# Nanobody design against Gamma-2-syntrophin-like

Target, Gamma-2-syntrophin-like (possibly one domain of the protein): MCSWQGEMLCFTVDFALGFTCFDSKTKNVLWRFKFSQLKGSSDDGKTRVKLLFQNLDTKQIETKELEFQDLTVVLHCIHSFIAAKVASVDPVFIDSQSIARKHTYSH

Starting nanobody, with residues numbered sequentially along the chain: EVQLVESGGGLVQAGGSLRLSCAASGSIFRYNIMGWYRQAPGKQRVVVASILSDGTARYSNSVKGRFTISRDNAKNTVYLQMNSLKPEDTAVYYCWLYDYQDDEYWGQGTQVTVSS

Here is the predicted structure of the unmutated complex.
Amino acid sequence: MCSWQGEMLCFTVDFALGFTCFDSKTKNVLWRFKFSQLKGSSDDGKTRVKLLFQNLDTKQIETKELEFQDLTVVLHCIHSFIAAKVASVDPVFIDSQSIARKHTYSH
Amino acid sequence: EVQLVESGGGLVQAGGSLRLSCAASGSIFRYNIMGWYRQAPGKQRVVVASILSDGTARYSNSVKGRFTISRDNAKNTVYLQMNSLKPEDTAVYYCWLYDYQDDEYWGQGTQVTVSS
Repeated sequence: MCSWQGEMLCFTVDFALGFTCFDSKTKNVLWRFKFSQLKGSSDDGKTRVKLLFQNLDTKQIETKELEFQDLTVVLHCIHSFIAAKVASVDPVFIDSQSIARKHTYSH
Repeated sequence: EVQLVESGGGLVQAGGSLRLSCAASGSIFRYNIMGWYRQAPGKQRVVVASILSDGTARYSNSVKGRFTISRDNAKNTVYLQMNSLKPEDTAVYYCWLYDYQDDEYWGQGTQVTVSS
């Protein structure tokens, strides 16, 4: 888990929970999205990033803009979790461990 | 939406070589797996080789040492160099892409026929 705490908001990235934003004082979750819900991102190369999440029920894109003192570290962390997620589902790796894959539906 | 287009299949004698290519187009997130499956007549589709965005390649035991997978991320293209081909390599070869969003994409397939 990677975590960044500001005066107003906290933002966390977790392999199991995905992306969470919560109020720094109350600790109430303001929003949470799984990694699979992240459909895109853009940033200004300095402090601001826009994360585009798909709502699972409506299929609409919700844009979440965040500001960080060191955006490069945040982006590196996000990309590292995404890369790990992708590697964990590699079908050749899974097959070599004698585990049946369930996501091939060619029949 | 991602589209995958294979090329390079054909008829070759045992011991020969073929190179398959697959170009991916559309909105492709940079972290993904590309790879090749194959389906012989009357058999289930099985994985042959995979390659991560960082170039890490893995191979099924049946092709290890004979096949080489590679990718060109600038072109979103994956390649399968198939050497020392055997009649049991005869199959329809499918390009495959998997992303962190749990989405799978498949090509139309390209026929590889290895004659004895």

Every structure and every outcome described here is computed, not measured.

## 1. R58K/Q101R

The first design changes R58 in CDR2 to lysine and Q101 in CDR3 to arginine. It scores above the starting design and becomes the best design so far. R58 forms a salt bridge with the target's D90 and packs on V92 and F93; K58 keeps the packing but not the salt bridge. Q101 packs on the target's S36 and hydrogen-bonds to the backbone of L38. R101 loses that bond, still touches S36, and reaches K39, where two positive charges sit close together. These contacts don't explain the gain, and the two mutations can't be separated.

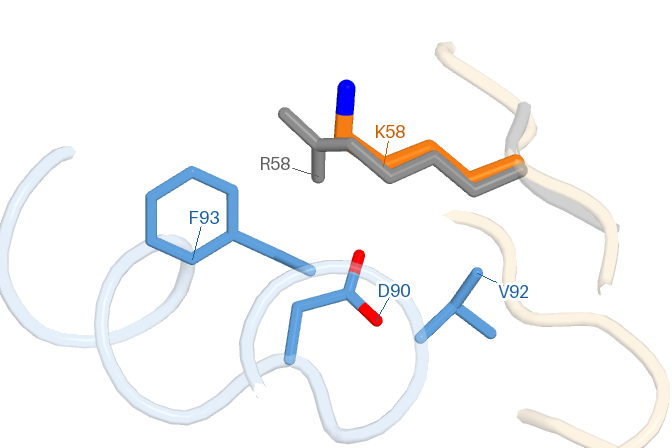
Close-up of R58K, with the old side chain in gray, the new one in orange and the target's D90, V92 and F93 in blue. Throughout, dashed lines are the polar contacts of just the one model drawn; the text goes by what most predictions agree on, which may be fewer bonds.

## 2. K58W/R101L

Here K58 becomes tryptophan and R101 becomes leucine. The pair is predicted to weaken binding by a large margin, so the best design so far stays as it was. K58 lies along the target's V92 and F93, while R101 touches S36 and K39. The new side chains have no reliable modelled position, so their contacts can't be read. One possible reason is that K58W puts a bulky, uncharged ring where a positive charge suits the nearby acidic D90, but R101L may be just as much to blame.

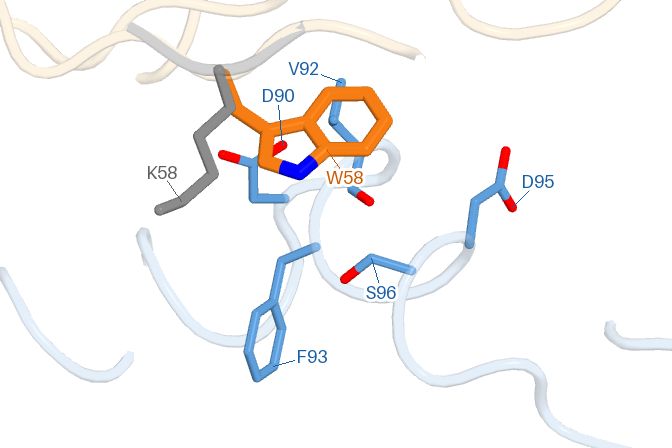
Close-up of K58W laid onto the earlier design's pose, with the target's D90, V92, F93, D95 and S96.

## 3. S50R/R101T

This design replaces S50 in CDR2 with arginine and R101 with threonine. It falls far behind in the prediction and is not carried forward. S50 is a small side chain that hydrogen-bonds to the target's D90. Arginine's charge should attract D90, so charge alone doesn't account for the drop; its much greater size is a likelier problem. R101T also shortens the side chain that reaches S36 and K39, and the model places neither replacement with confidence.

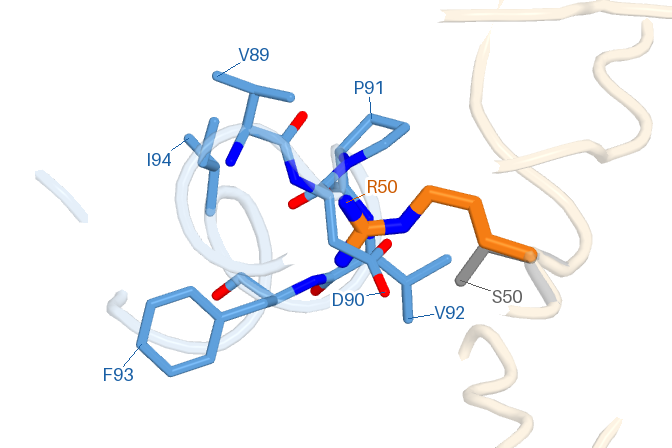
Close-up of S50R laid onto the earlier design's pose, with the target's V89, D90, P91, V92, F93 and I94.

## 4. S50D/Y98N

S50 now becomes aspartate, and Y98 in CDR3 becomes asparagine. The result is a poorer predicted binder, and the best design so far stands. S50D probably sets a negative charge against the target's own negative D90, in place of a hydrogen bond. Y98 packs its aromatic ring on the target's V89, and asparagine is smaller and more polar. Either change could hurt, and without a dependable pose for the new residues the loss can't be divided between them.

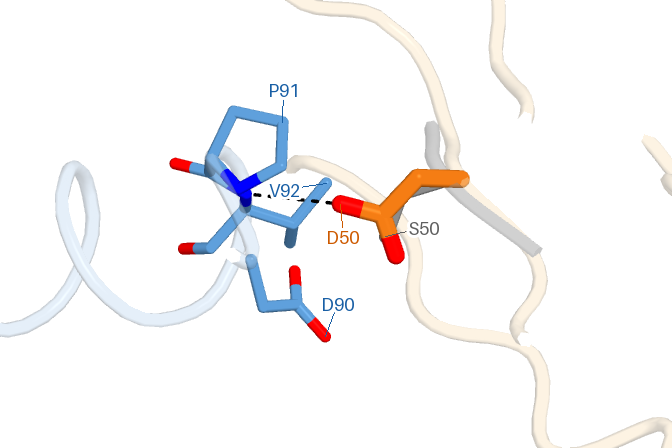
Close-up of S50D, with the target's D90, P91 and V92.

## 5. R30L/W96F

Two aromatic or charged positions change together: R30 in CDR1 to leucine, and W96 in CDR3 to phenylalanine. This design scores far below the best design so far, which is kept. R30 makes only slight contact with the target's H79. W96 packs on P91, and phenylalanine, though still aromatic, offers a smaller surface for that proline. This may contribute to the loss, but R30L is not tested apart from it and the new contacts are uncertain.

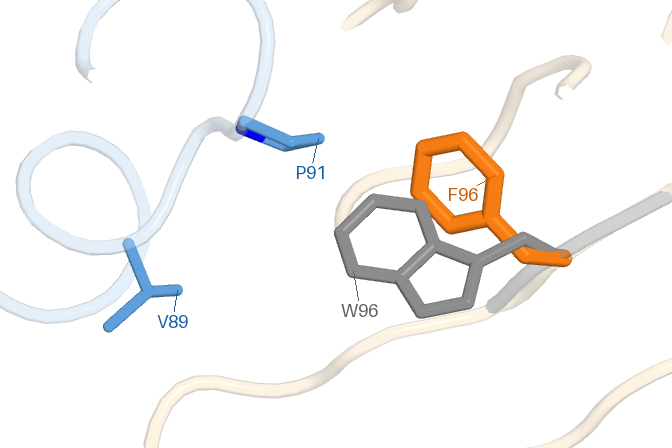
Close-up of W96F laid onto the earlier design's pose, with the target's V89 and P91.

## 6. F29V/D103N

F29 in CDR1 becomes valine, and D103 in CDR3 becomes asparagine. The design comes out far ahead in the prediction and is the new best design so far. Neither position has a steady contact with the target, before or after, so any benefit must be indirect. Elsewhere, Y31 now packs on the target's A83, and R101 hydrogen-bonds to the backbone of L38 and K39, while Y100 no longer packs on L38. These shifts accompany the gain without proving its cause, or showing which mutation matters.

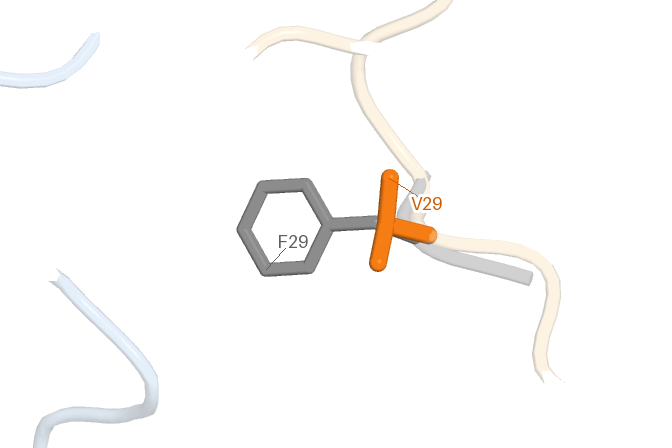
Close-up of F29V, where no target residue is close enough to be drawn.

## 7. Y31F/L52I

This design turns Y31 in CDR1 into phenylalanine and L52 in CDR2 into isoleucine. It is a much poorer predicted binder, and the best design so far is unchanged. Y31 packs on the target's H79, I82 and A83; F31 loses A83. L52 packs on V86 and A87; I52 keeps only A87. Leucine and isoleucine are similarly greasy, so the different shape of I52 may matter, but the pair leaves open which mutation does the damage.

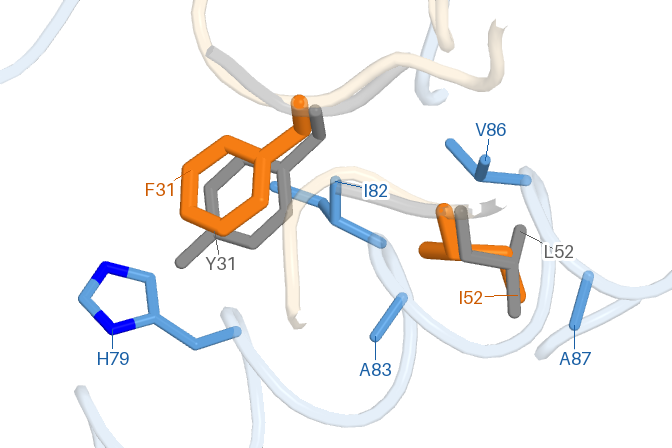
Close-up of Y31F/L52I, with the target's H79, I82, A83, V86 and A87.

## 8. I33D/D102E

I33 in CDR1 becomes aspartate, and D102 in CDR3 becomes glutamate. Binding is predicted to weaken greatly, and neither mutation is kept. I33 packs on the target's V86 and D90. An aspartate there would bring a negative charge to a greasy contact beside another negative charge, which is a plausible reason for the loss. D102 forms a salt bridge with K85, and glutamate keeps the same charge on a longer side chain. The new residues' contacts remain unclear.

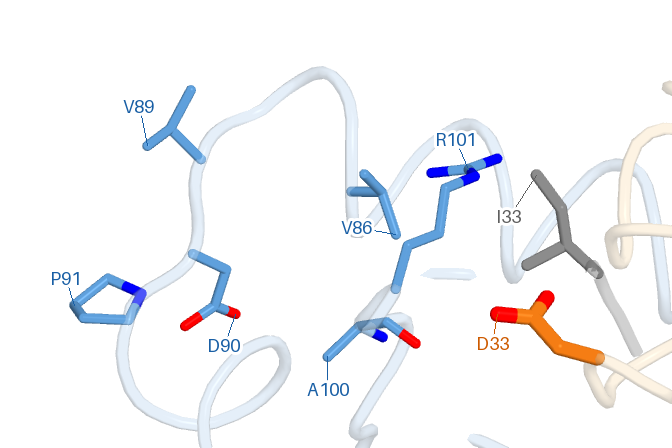
Close-up of I33D, with the target's V86, V89, D90, P91, A100 and R101.

## 9. Y59D/D99Y

Y59 in CDR2 becomes aspartate, while D99 in CDR3 becomes tyrosine. The combination is expected to hurt badly, and the best design so far remains in place. Both original residues sit at the edge of the interface: Y59 only grazes the target's V92, and D99 only grazes V86. Such weak contacts don't explain so large a drop. The mutations do exchange a bulky ring and a negative charge between two sites, but the model gives no trustworthy view of the result.

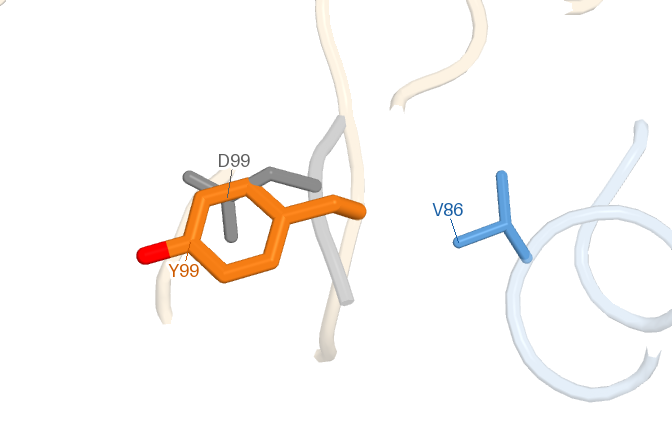
Close-up of D99Y laid onto the earlier design's pose, with the target's V86.

## 10. Y59S/D102E

Y59 now becomes serine, and D102 again becomes glutamate. This time the design scores above the best design so far and takes its place. S59 still touches the target's V92 only lightly, so little seems to depend on the lost ring. D102 has a salt bridge with K85, whereas E102 packs on S36 instead. Losing a salt bridge would not by itself suggest a gain, so the contacts leave the improvement unexplained, and the two mutations share it.

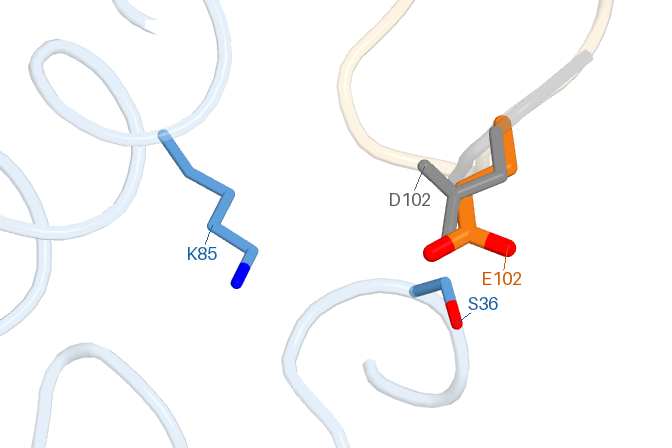
Close-up of D102E, with the target's S36 and K85.

## 11. R101E

A single mutation reverses the charge at position 101, from arginine to glutamate. The design falls far below the best design so far, which is retained. R101 packs on the target's S36 and K39 and hydrogen-bonds to the backbone of L38 and K39, despite its like charge close to K39. E101 gains a salt bridge with K39 but loses S36 and both hydrogen bonds. The loss of those bonds may outweigh the better charge match.

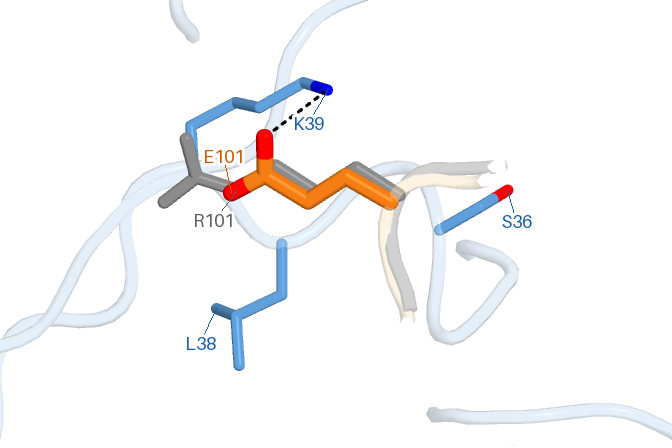
Close-up of R101E, with the target's S36, L38 and K39.

## 12. S50L

S50 is changed alone, to leucine. The mutation is predicted to weaken binding severely, and serine stays. S50 hydrogen-bonds to the target's D90 and packs on V92. Leucine's side chain can't form a hydrogen bond and is bulkier, so it probably gives up the polar link to D90 while crowding the site. Its modelled position is uncertain, but with no second mutation present, the predicted loss belongs to this change.

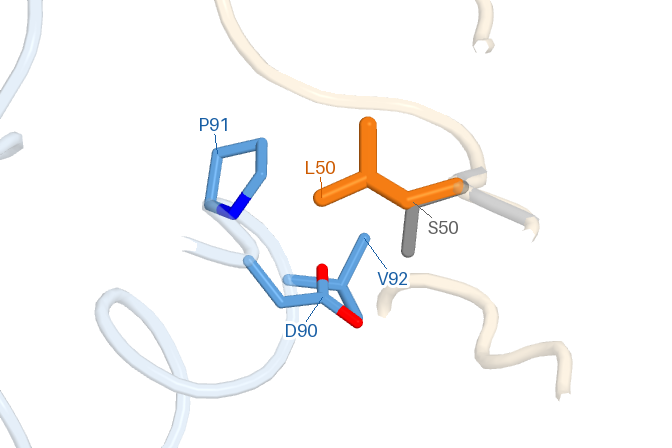
Close-up of S50L laid onto the earlier design's pose, with the target's D90, P91 and V92.

## 13. L52I/S59F

L52 becomes isoleucine again, now alongside S59 to phenylalanine. This design lands far behind the best design so far and is set aside. As before, I52 keeps its packing on the target's A87 but loses V86. F59 restores an aromatic ring at the edge of the interface, yet makes only light contact with V92 and F93. The poorer fit of I52 is a reasonable suspect, though S59F can't be cleared.

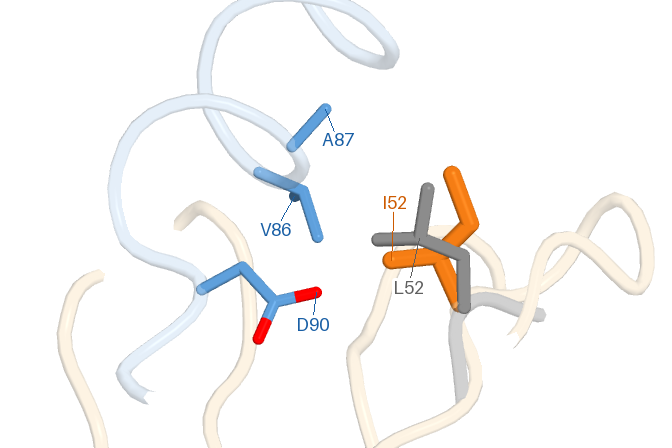
Close-up of L52I, with the target's V86, A87 and D90.

## 14. Y100F

Y100 in CDR3 becomes phenylalanine, with nothing else altered. It is a poorer predicted binder, so tyrosine is kept. Y100 packs on the target's F35 and I82 and hydrogen-bonds to the backbone of L38. F100 holds on to F35 and I82 and adds packing on L38, but it lacks the hydroxyl group needed for the hydrogen bond. That missing bond is the likeliest reason for the loss, since the aromatic ring itself is preserved.

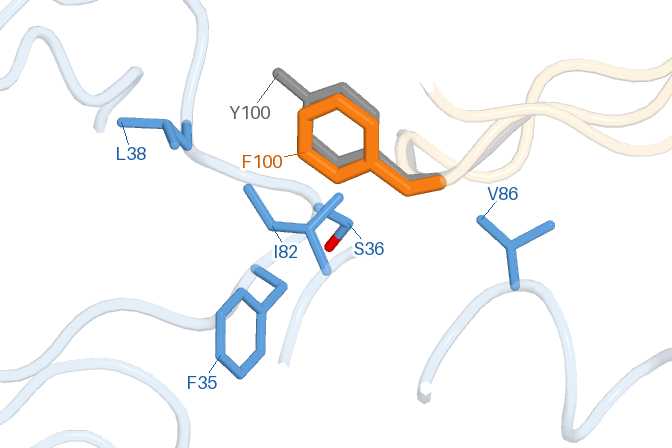
Close-up of Y100F, with the target's F35, S36, L38, I82 and V86.

## 15. K58R/R101F

K58 returns to arginine while R101 becomes phenylalanine. The prediction puts this design far below the best design so far, which carries on unchanged. R58 recovers the salt bridge with the target's D90 and still packs on V92 and F93. F101 packs on L38 and K39 but loses S36 and both backbone hydrogen bonds. Nearby, Y100 swaps its hydrogen bond from the backbone of L38 to that of F35 and gains V86, while L52 loses V86. The lost polar contacts of R101 may weigh most, but K58R is not ruled out.

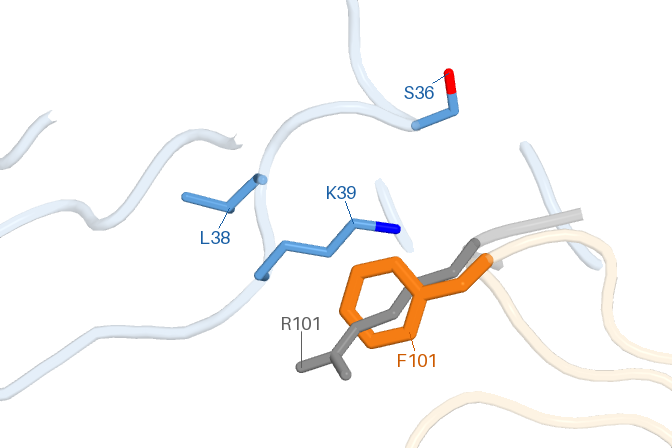
Close-up of R101F, with the target's S36, L38 and K39.

## 16. Y31F

Y31 becomes phenylalanine, this time on its own. The design scores level with the best design so far, and tyrosine is kept. Both side chains pack on the target's H79, I82 and A83. The hydroxyl group is the only difference between them, and it appears to add little here; the aromatic ring probably does the work.

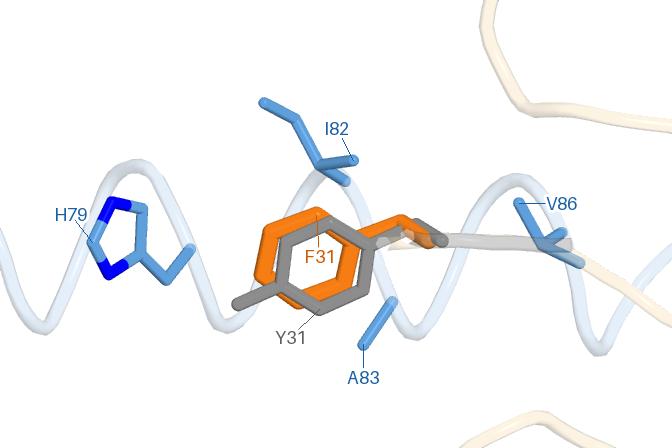
Close-up of Y31F, with the target's H79, I82, A83 and V86.

## 17. R101Q

R101 becomes glutamine, the residue found there in the starting design. The change is expected to help, and this becomes the best design. Q101 gives up packing on the target's S36 and the hydrogen bond to the backbone of K39, but retains the bond to the backbone of L38 and still packs on K39. Glutamine is polar and uncharged, so it probably keeps the useful hydrogen bond without setting a positive charge beside K39.

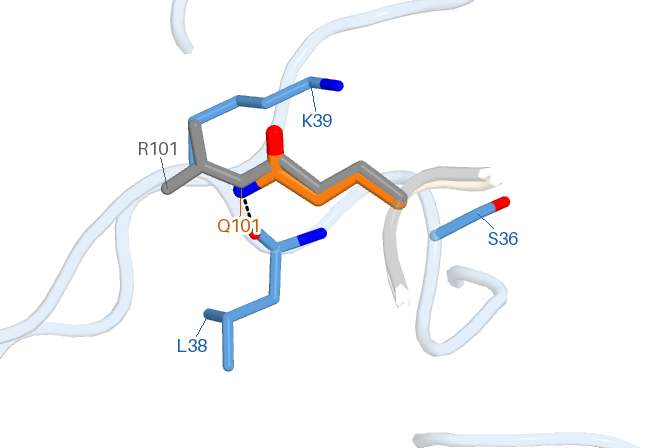
Close-up of R101Q, with the target's S36, L38 and K39.

## The final design

The overall best is the design from the last trial. It carries F29V, R58K, Y59S, D102E and D103N relative to the start, with Q101 restored, and is predicted to bind far better than the starting design.

Final nanobody: EVQLVESGGGLVQAGGSLRLSCAASGSIVRYNIMGWYRQAPGKQRVVVASILSDGTAKSSNSVKGRFTISRDNAKNTVYLQMNSLKPEDTAVYYCWLYDYQENEYWGQGTQVTVSS

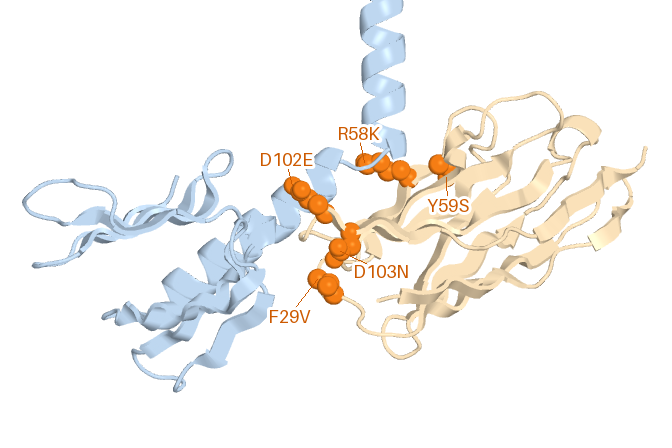
The whole final complex, with the target in pale blue, the binder in pale orange and the side chains that differ from the start as orange spheres.

## What this target wants from a binder

The predictions favor a binder that lays greasy and aromatic side chains along the target's F35, H79, I82, A83, V86, A87, V89, P91, V92 and F93, with a few well-placed polar groups among them.

In CDR1, position 31 wants an aromatic ring, and tyrosine and phenylalanine do about equally well when compared alone. I33 suits the greasy contact with V86; aspartate there is best avoided, though it was tried only alongside another mutation.

In CDR2, position 50 wants a small, uncharged side chain that can hydrogen-bond to D90. Leucine clearly hurts in the prediction, and arginine and aspartate fare poorly in pairs. Leucine at 52 touches both V86 and A87, while both designs with isoleucine fall far behind, each with a partner mutation. Lysine at 58 packs on V92 and F93 near the acidic D90; the salt bridge seen with arginine is no guarantee of a better outcome.

In CDR3, Y100 needs both its ring and its hydroxyl group, which bonds to the backbone of L38. Position 101 favors a polar, uncharged side chain that also bonds there: glutamine improves on arginine, and glutamate does badly even with a salt bridge to K39. W96 against P91 and Y98 against V89 look worth keeping, although their replacements were never tested alone.

Finally, the gains that came with F29V/D103N and Y59S/D102E show that changes at or beyond the edge of the interface can matter in the prediction, even when the contacts don't say why.